# Mutating a nanobody against a Mytilus C-type lectin domain

The target is a C-type lectin domain-containing protein from Mytilus.

Target sequence: MLIDFRYPGTTETTFVNTLGADVLPKVTITCGSGWDQFMRSCYHFQFEPKMTWNAAKTDCHRKGGFLVKIDNTVENWFLKSFMIVDKNPSHVWIGAHHSVQESRFIWESDNTMLTYTDWNPGEPNNSQGQEDCVHMSSSITYKWNDIRCSHTFSFICEKH

Starting nanobody, numbered sequentially along its chain: QVQLVESGGGLVQAGGSLRLSCAASERILSNGFMGWFRQAPGKEREFVAAIYGGVGIIDYADSVKGRFTISRDNNKNTISLQMNSLKPEDTAVYYCAAFLIRRRGPPYEYPLHWGQGTQVTVSS

Predicted complex (target, then binder):
Amino acid sequence: MLIDFRYPGTTETTFVNTLGADVLPKVTITCGSGWDQFMRSCYHFQFEPKMTWNAAKTDCHRKGGFLVKIDNTVENWFLKSFMIVDKNPSHVWIGAHHSVQESRFIWESDNTMLTYTDWNPGEPNNSQGQEDCVHMSSSITYKWNDIRCSHTFSFICEKH
Amino acid sequence: QVQLVESGGGLVQAGGSLRLSCAASERILSNGFMGWFRQAPGKEREFVAAIYGGVGIIDYADSVKGRFTISRDNNKNTISLQMNSLKPEDTAVYYCAAFLIRRRGPPYEYPLHWGQGTQVTVSS
Repeated sequence: MLIDFRYPGTTETTFVNTLGADVLPKVTITCGSGWDQFMRSCYHFQFEPKMTWNAAKTDCHRKGGFLVKIDNTVENWFLKSFMIVDKNPSHVWIGAHHSVQESRFIWESDNTMLTYTDWNPGEPNNSQGQEDCVHMSSSITYKWNDIRCSHTFSFICEKH
Repeated sequence: QVQLVESGGGLVQAGGSLRLSCAASERILSNGFMGWFRQAPGKEREFVAAIYGGVGIIDYADSVKGRFTISRDNNKNTISLQMNSLKPEDTAVYYCAAFLIRRRGPPYEYPLHWGQGTQVTVSS
């Protein structure tokens, strides 16, 4: 994984960092109305209306994306920062949930196991042995917590 | 373009202190975010501390909470990281990072800027 960052005014190609890096040369992505670009992804922050995890998932799919998959610490930092500046929502769904079939937390978008995480200390607790969904909460500086999927929260969609 | 310059790295014995600084070439603290990350040999870069938004919200990685203090000086367009009670596991290259969030109309790209890094080595 290659990181190269140059000061402004150089003719050097800017590389994506090791936390999400994969390209030479620099790639520009146009996200379209309602979406904000960070690095190689587009994000839609749905502060209202609040939805259950499954409804939010369906709404992201309808918009051409998926509930956000957080792959690295830099992506996580961007999402927290954006939410804090804009509406500072109390709770935000992300695309992670407990799959009973897999007996583990996975990303709904691609059914992969979580590798990068930002769990609040002591989480996930999966206290009822049922499928739980993952949200970020402002009361814990947007660290991750597992909770019943039937709560209605804000959510973040992602697309490529 | 934004340029970020770290300073203050060095060698220190365990239990010691260092203060890192990061100066930005453009005013970004009122409209953007700055933070500290670090990368030890053979490990992925990890979050250390950040100041979120204009005023008052500060976050720390669990591993540094209580020992490190992030601060900013908007007049100098700088952030600092006071590192106390240093441990050998704090040894890493420390990077300043920044991006500017503007909501004047979609879609916006939020370019990520990194400093060159400054080495911190904590001897046992």

Every structure and change in binding described here is computed, not measured.

## Round 1: F to G at position 33, Y to R at position 52, I to N at position 101

Problem: How would you describe the impact of these mutations on the starting nanobody's binding?

Solution: Negative, the prediction says, so the starting design remains the current lead. In the binder, G33 loses the ring that lay against target S81 and V85, and N101 leaves target F82. Binder R52 hydrogen-bonds to target S81 but gives up W77 and K80. Lost hydrophobic contact may be the cause, though no single mutation can be blamed.

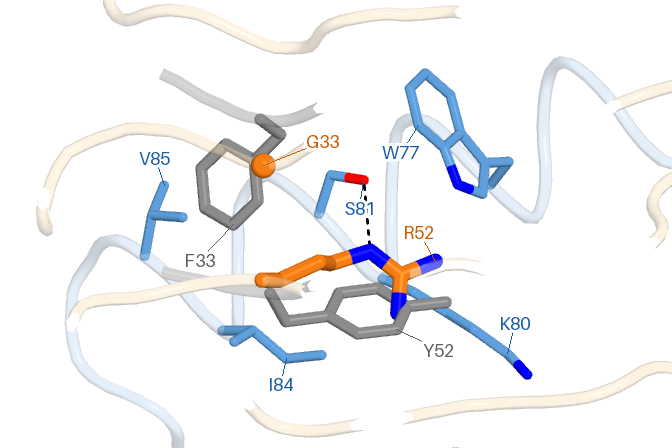
Y to R at position 52 and F to G at position 33 (old side chains gray, new orange), with target W77, K80, S81, I84 and V85 (blue). Only one of the repeated predictions is pictured each time, with dashes for its possible hydrogen bonds; a bond that most other predictions lack is treated as absent in the text.

## Round 2: V to T at position 55

Problem: Is this CDR2 mutation expected to increase affinity for the target?

Solution: No; little change is expected, and the current lead stays. Binder V55 has no stable contact, and the similarly sized threonine only grazes target I84, which suggests a peripheral position.

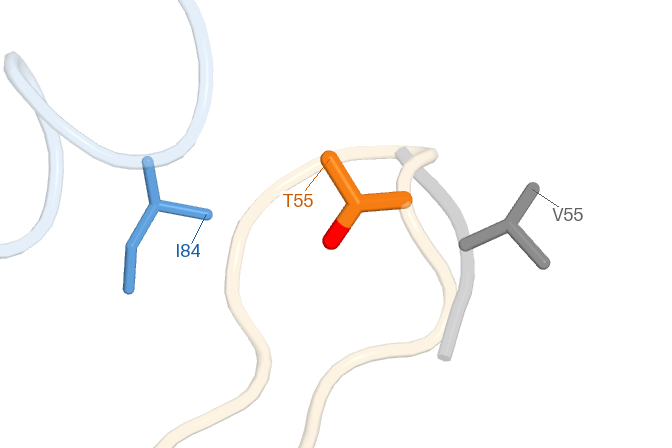
V to T at position 55, with target I84.

## Round 3: R to F at position 103, Y to R at position 108, Y to S at position 110

Problem: Would these CDR3 mutations be worth keeping for binding purposes?

Solution: No, predicted binding falls far below the current lead's. Binder Y110 rests against target D36, F78 and F82 and hydrogen-bonds to D36, while both tyrosines pair their backbones with target Q37. Binder S110 and R108 retain none of this, and F103 reaching target V85 apparently cannot compensate.

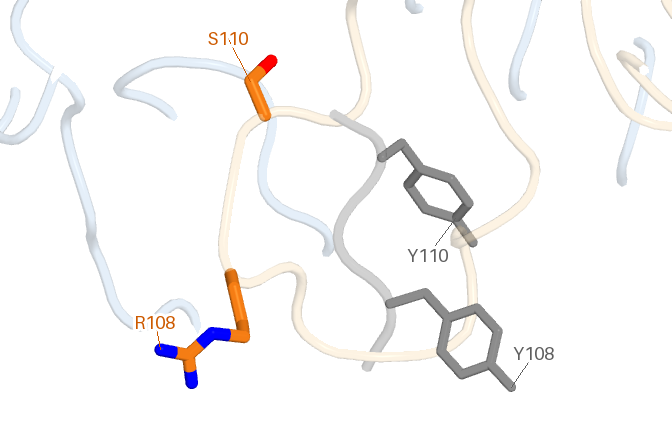
Y to S at position 110 and Y to R at position 108, with the old binder overlaid on the new pose.

## Round 4: D to Y at position 59, A to K at position 98, R to W at position 103

Problem: Could these mutations boost binding to the target?

Solution: No, they are predicted to reduce it sharply and are dropped. Binder Y59 trades the aspartate's salt bridge with target K80 for hydrogen bonds to W77 and S81. Binder K98 and W103 make little or no contact. The pose also moves, and binder Y52 comes off target W77, K80 and S81, so the new bonds may not repay what is disturbed.

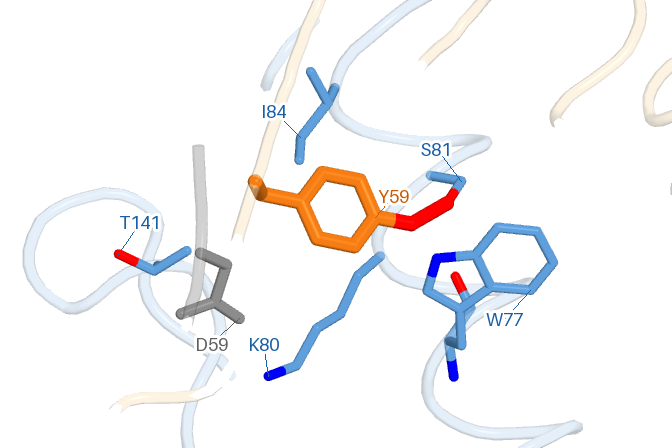
D to Y at position 59, with target W77, K80, S81, I84 and T141.

## Round 5: F to N at position 99

Problem: What impact would this CDR3 mutation have on binding?

Solution: A negative one is predicted, so F99 stays. Its ring sits against target W77, F78 and S81, whereas asparagine only brushes F38, W77 and F78. A small polar amide is probably a poor partner for this aromatic patch.

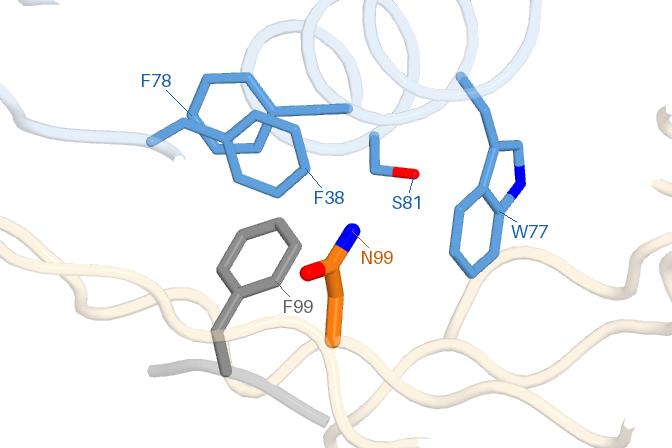
F to N at position 99, with target F38, W77, F78 and S81.

## Round 6: Y to R at position 52, Y to N at position 110, L to V at position 112

Problem: Are these mutations expected to increase affinity?

Solution: No; a large decrease is expected, and the current lead stands. Binder R52 keeps only target I84, and N110 loses target D36, F78 and F82. Binder V112 adds target W77, and binder R104 forms a salt bridge with target D36, but removing two aromatic rings plausibly outweighs these gains.

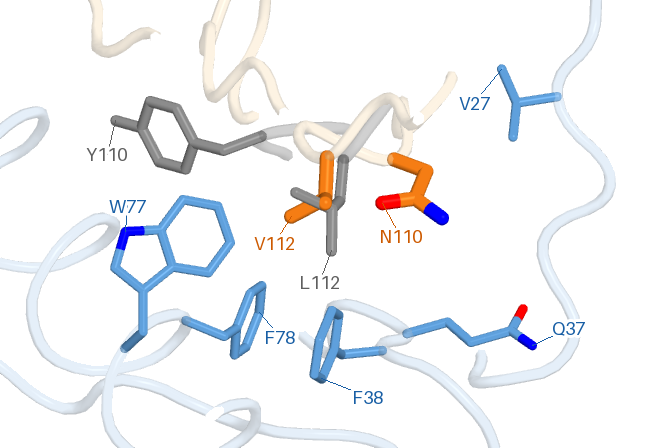
Y to N at position 110 and L to V at position 112, with target Q37, F38, W77 and F78 and the old binder overlaid on the new pose.

## Round 7: Y to R at position 110

Problem: If this mutation were adopted, would it be worth keeping?

Solution: No, modelled binding declines with it. Binder R110 forms a salt bridge with target D36 and still contacts F78 and F82, but the backbone hydrogen bonds from binder positions 108 and 110 to target Q37 disappear. Matching the charge seems to be worth less than a ring and a well-seated loop.

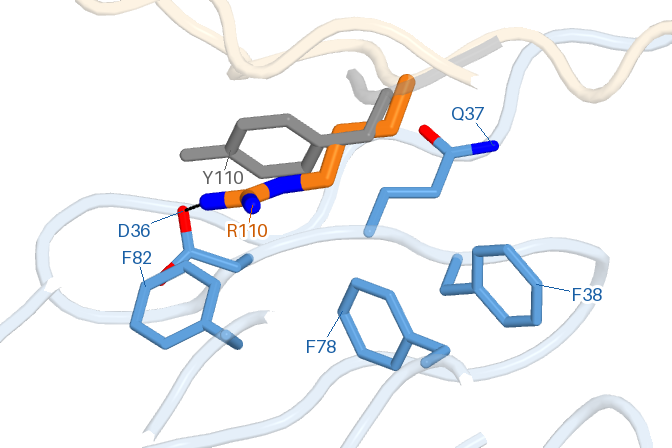
Y to R at position 110, with target D36, Q37, F38, F78 and F82.

## Round 8: G to S at position 105

Problem: Could this CDR3 mutation strengthen binding?

Solution: No, predicted binding stays about level, and G105 is retained. Neither residue makes lasting contact with the target. The pose adjusts and gains contacts elsewhere, including a salt bridge from binder D62 to target K143, without evident benefit.

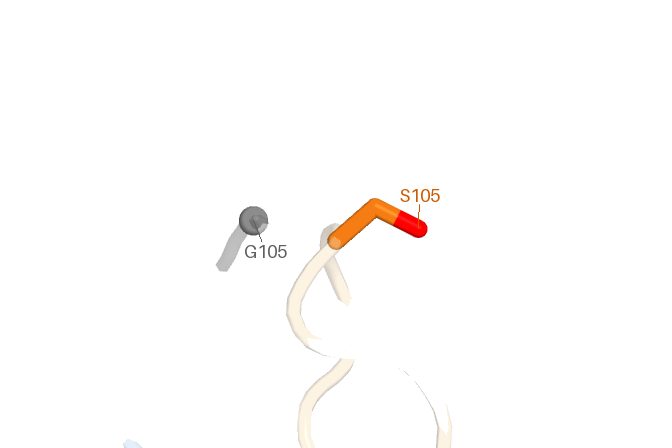
G to S at position 105, with no target residue near enough to draw.

## Round 9: I to V at position 101, R to E at position 103, L to A at position 112

Problem: How would you describe the effect of these mutations on binding?

Solution: Strongly negative in the prediction, so none is kept. Binder V101 no longer reaches target F82, A112 still meets target F38, and position 103 stays out of contact. Binder Y110 also loses its hydrogen bond to target D36, and binder E109 leaves target Q37. Shortening two hydrophobic side chains may loosen CDR3, though the charge reversal could also contribute.

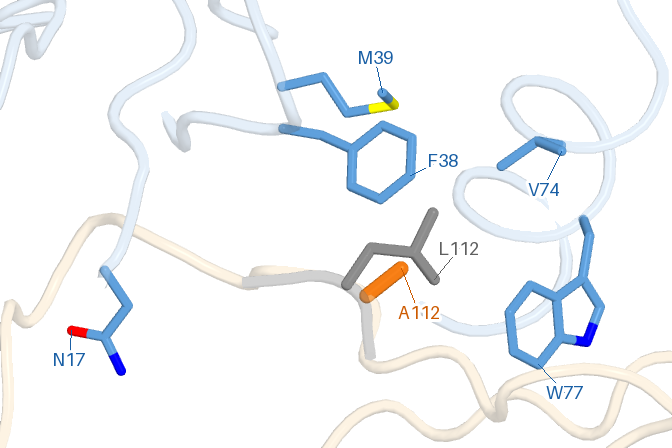
L to A at position 112, with target N17, F38, M39, V74 and W77.

## Round 10: R to N at position 103, P to T at position 107, Y to D at position 108

Problem: Should these mutations raise affinity?

Solution: No; it is expected to stay about the same, and the current lead is unchanged. Binder positions 103 and 107 make little or no contact before or after. Binder D108 brings a like charge near target D36, which loses its hydrogen bond from binder Y110. However, D108 keeps the backbone bond to target Q37, which needs no particular side chain and may explain the tolerance.

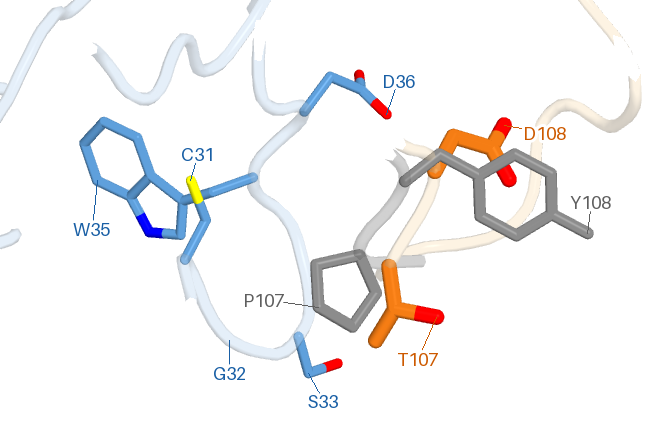
Y to D at position 108 and P to T at position 107, with target C31, G32, S33, W35 and D36.

## Round 11: Y to E at position 52

Problem: Would this CDR2 mutation be worth adopting for binding?

Solution: No, computed binding drops steeply. Binder Y52 spans target W77, K80, S81 and I84 along a helix, while glutamate merely skims V85 and forms no salt bridge with K80. This surface appears to need a broad ring more than a complementary charge.

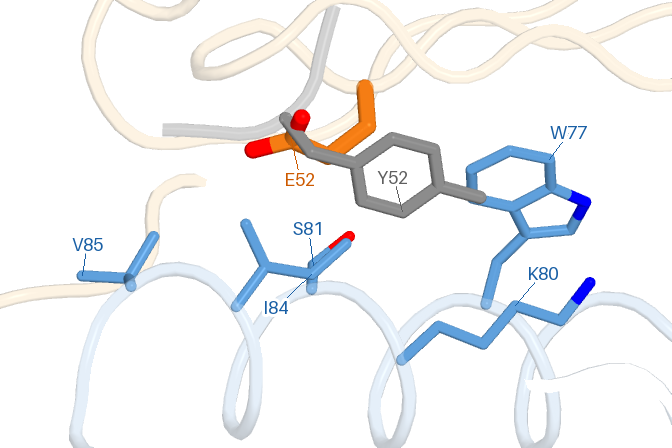
Y to E at position 52, with target W77, K80, S81, I84 and V85.

## Round 12: E to I at position 109

Problem: Could this mutation tighten the binder's hold?

Solution: No, binding is predicted to stay roughly level, so E109 remains. Both side chains lie against target Q37, suggesting that this contact does not depend on charge.

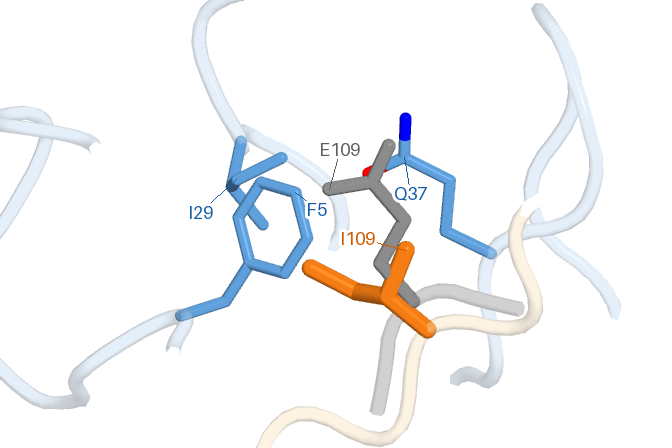
E to I at position 109, with target F5, I29 and Q37 and the old binder overlaid on the new pose.

## Round 13: Y to W at position 52, P to W at position 107, Y to L at position 110

Problem: What is the likely impact of these mutations on binding?

Solution: Very negative, by prediction, and they are discarded. Binder W52 keeps most of the tyrosine's contacts but not target K80, and binder W107 hardly engages. Binder L110 still meets target F78 and F82, but CDR3 loses its hydrogen bonds to target D36 and Q37. Hydrophobic contact alone may not seat this loop, although the three effects cannot be separated.

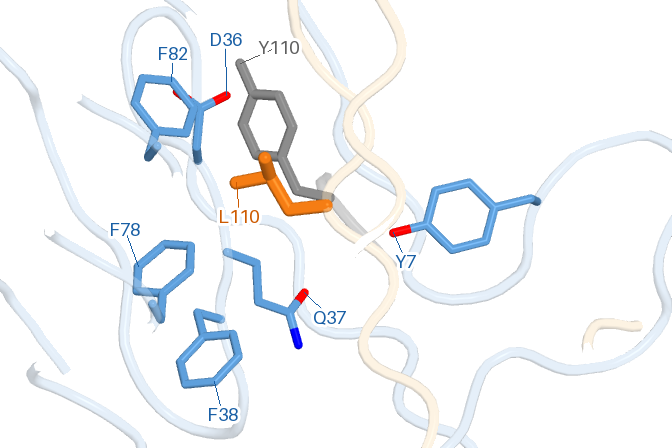
Y to L at position 110, with target D36, Q37, F38, F78 and F82.

## Round 14: L to W at position 112

Problem: Is this mutation expected to improve affinity?

Solution: No; a large loss is expected, so L112 stays. Tryptophan contacts target F38 as leucine does, but the pose shifts: binder F33, Y52 and F99 lose target V85, K80 and W77, respectively. The extra bulk probably pushes the nanobody out of place.

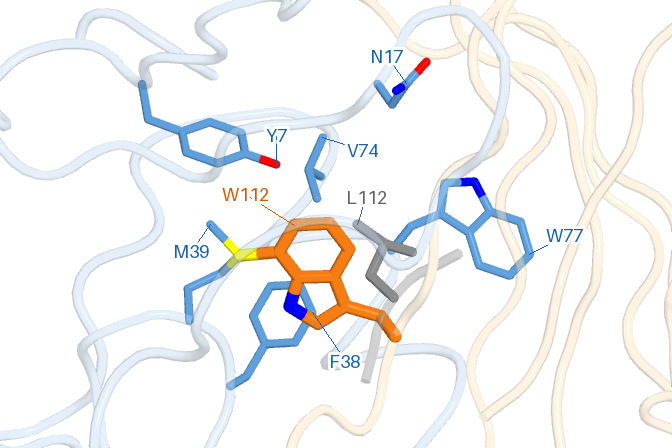
L to W at position 112, with target F38, M39, V74 and W77.

## Round 15: F to A at position 33

Problem: If this CDR1 mutation were adopted, would it be worth keeping?

Solution: Yes, predicted binding improves, and this becomes the current lead. Binder F33 lies on target S81 and V85, whereas A33 meets W77. In the shifted pose, binder F47 and L112 also contact target W77, and binder Y52 hydrogen-bonds to it. The smaller side chain plausibly lets the nanobody close around this tryptophan.

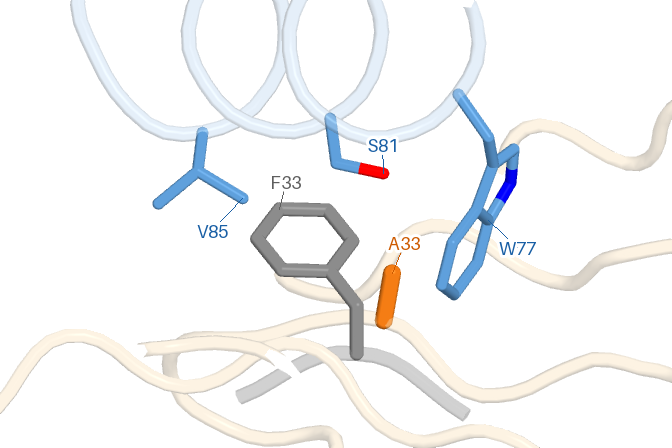
F to A at position 33, with target W77, S81 and V85.

## Round 16: A to V at position 33, D to G at position 59, F to Y at position 99

Problem: Could these mutations boost binding over the current lead, which now carries A33?

Solution: No, they are predicted to reduce it and are not kept. Binder V33 adds contact with target S81, and binder Y99 hydrogen-bonds to target S81 and the backbone of F78 and F82. However, binder G59 loses target T141 and the K80 salt bridge, and binder Y52 loses its hydrogen bond to target W77. Those losses may outweigh the gains.

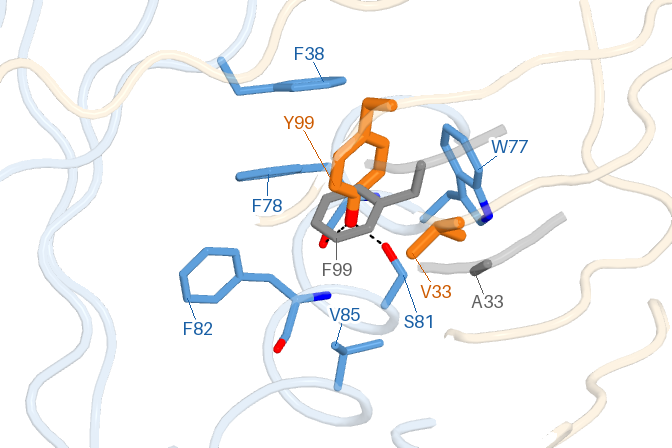
F to Y at position 99 and A to V at position 33, with target W77, F78, S81 and F82.

## Round 17: Y to H at position 108, Y to F at position 110, P to N at position 111

Problem: How would you describe the impact of these CDR3 mutations on binding?

Solution: Positive, the prediction says, and all three join the current lead. In the pose adopted with A33, binder Y108 and Y110 only graze target Q37. Now H108 lies against target D36 and F82, with a backbone hydrogen bond to D36, and F110 covers target D36, F78 and F82. Binder position 111 stays out of contact, while binder D62 and P106 gain target P121 and G34, respectively. The loop seems to reseat, but the credit belongs to the set.

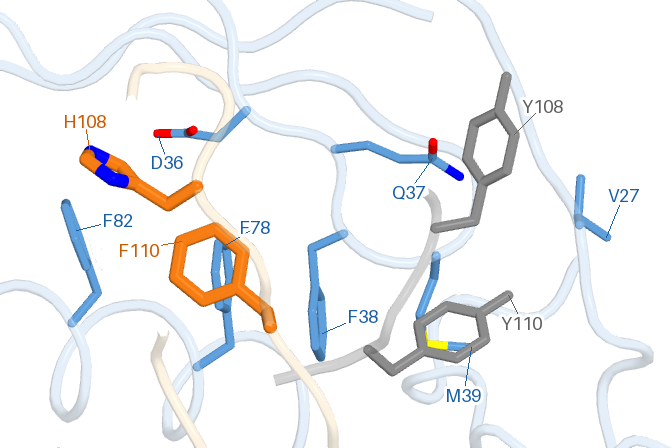
Y to F at position 110 and Y to H at position 108, with target D36, Q37, F78 and F82.

## The resulting design

The best design overall carries F to A at position 33, Y to H at position 108, Y to F at position 110 and P to N at position 111. It is predicted to bind far better than the start, and its interface is modelled with confidence.

Final sequence: QVQLVESGGGLVQAGGSLRLSCAASERILSNGAMGWFRQAPGKEREFVAAIYGGVGIIDYADSVKGRFTISRDNNKNTISLQMNSLKPEDTAVYYCAAFLIRRRGPPHEFNLHWGQGTQVTVSS

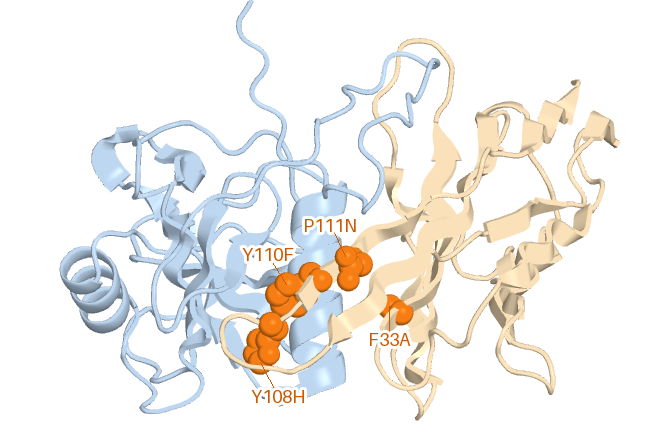
The final complex, with the target pale blue, the binder pale orange and the side chains that differ from the start as orange spheres.

## What this target wants from a binder

The predictions favor a binder that surrounds target W77 and covers the neighboring helix face at F78, S81, F82 and I84. Binder F37, F47, Y52, F99 and L112 supply large hydrophobic surfaces around that tryptophan, while the small A33, A50 and A97 appear to leave it room. At the edges, binder D59 and R103 form salt bridges with target K80 and D86, respectively, though neither is tested alone.

In CDR3, the favored arrangement has an aromatic ring at position 110 against target D36, F78 and F82, with binder I101 and H108 also on F82. Binder positions 55, 105 and 109 tolerate the mutations tried but gain nothing evident from them.

The predictions argue against replacing the rings at binder positions 52, 99 and 110 with charged or small polar side chains, and against excess bulk at 33 or 112. A new salt bridge or hydrogen bond is unlikely to help if it costs the existing aromatic packing or the fit of CDR3.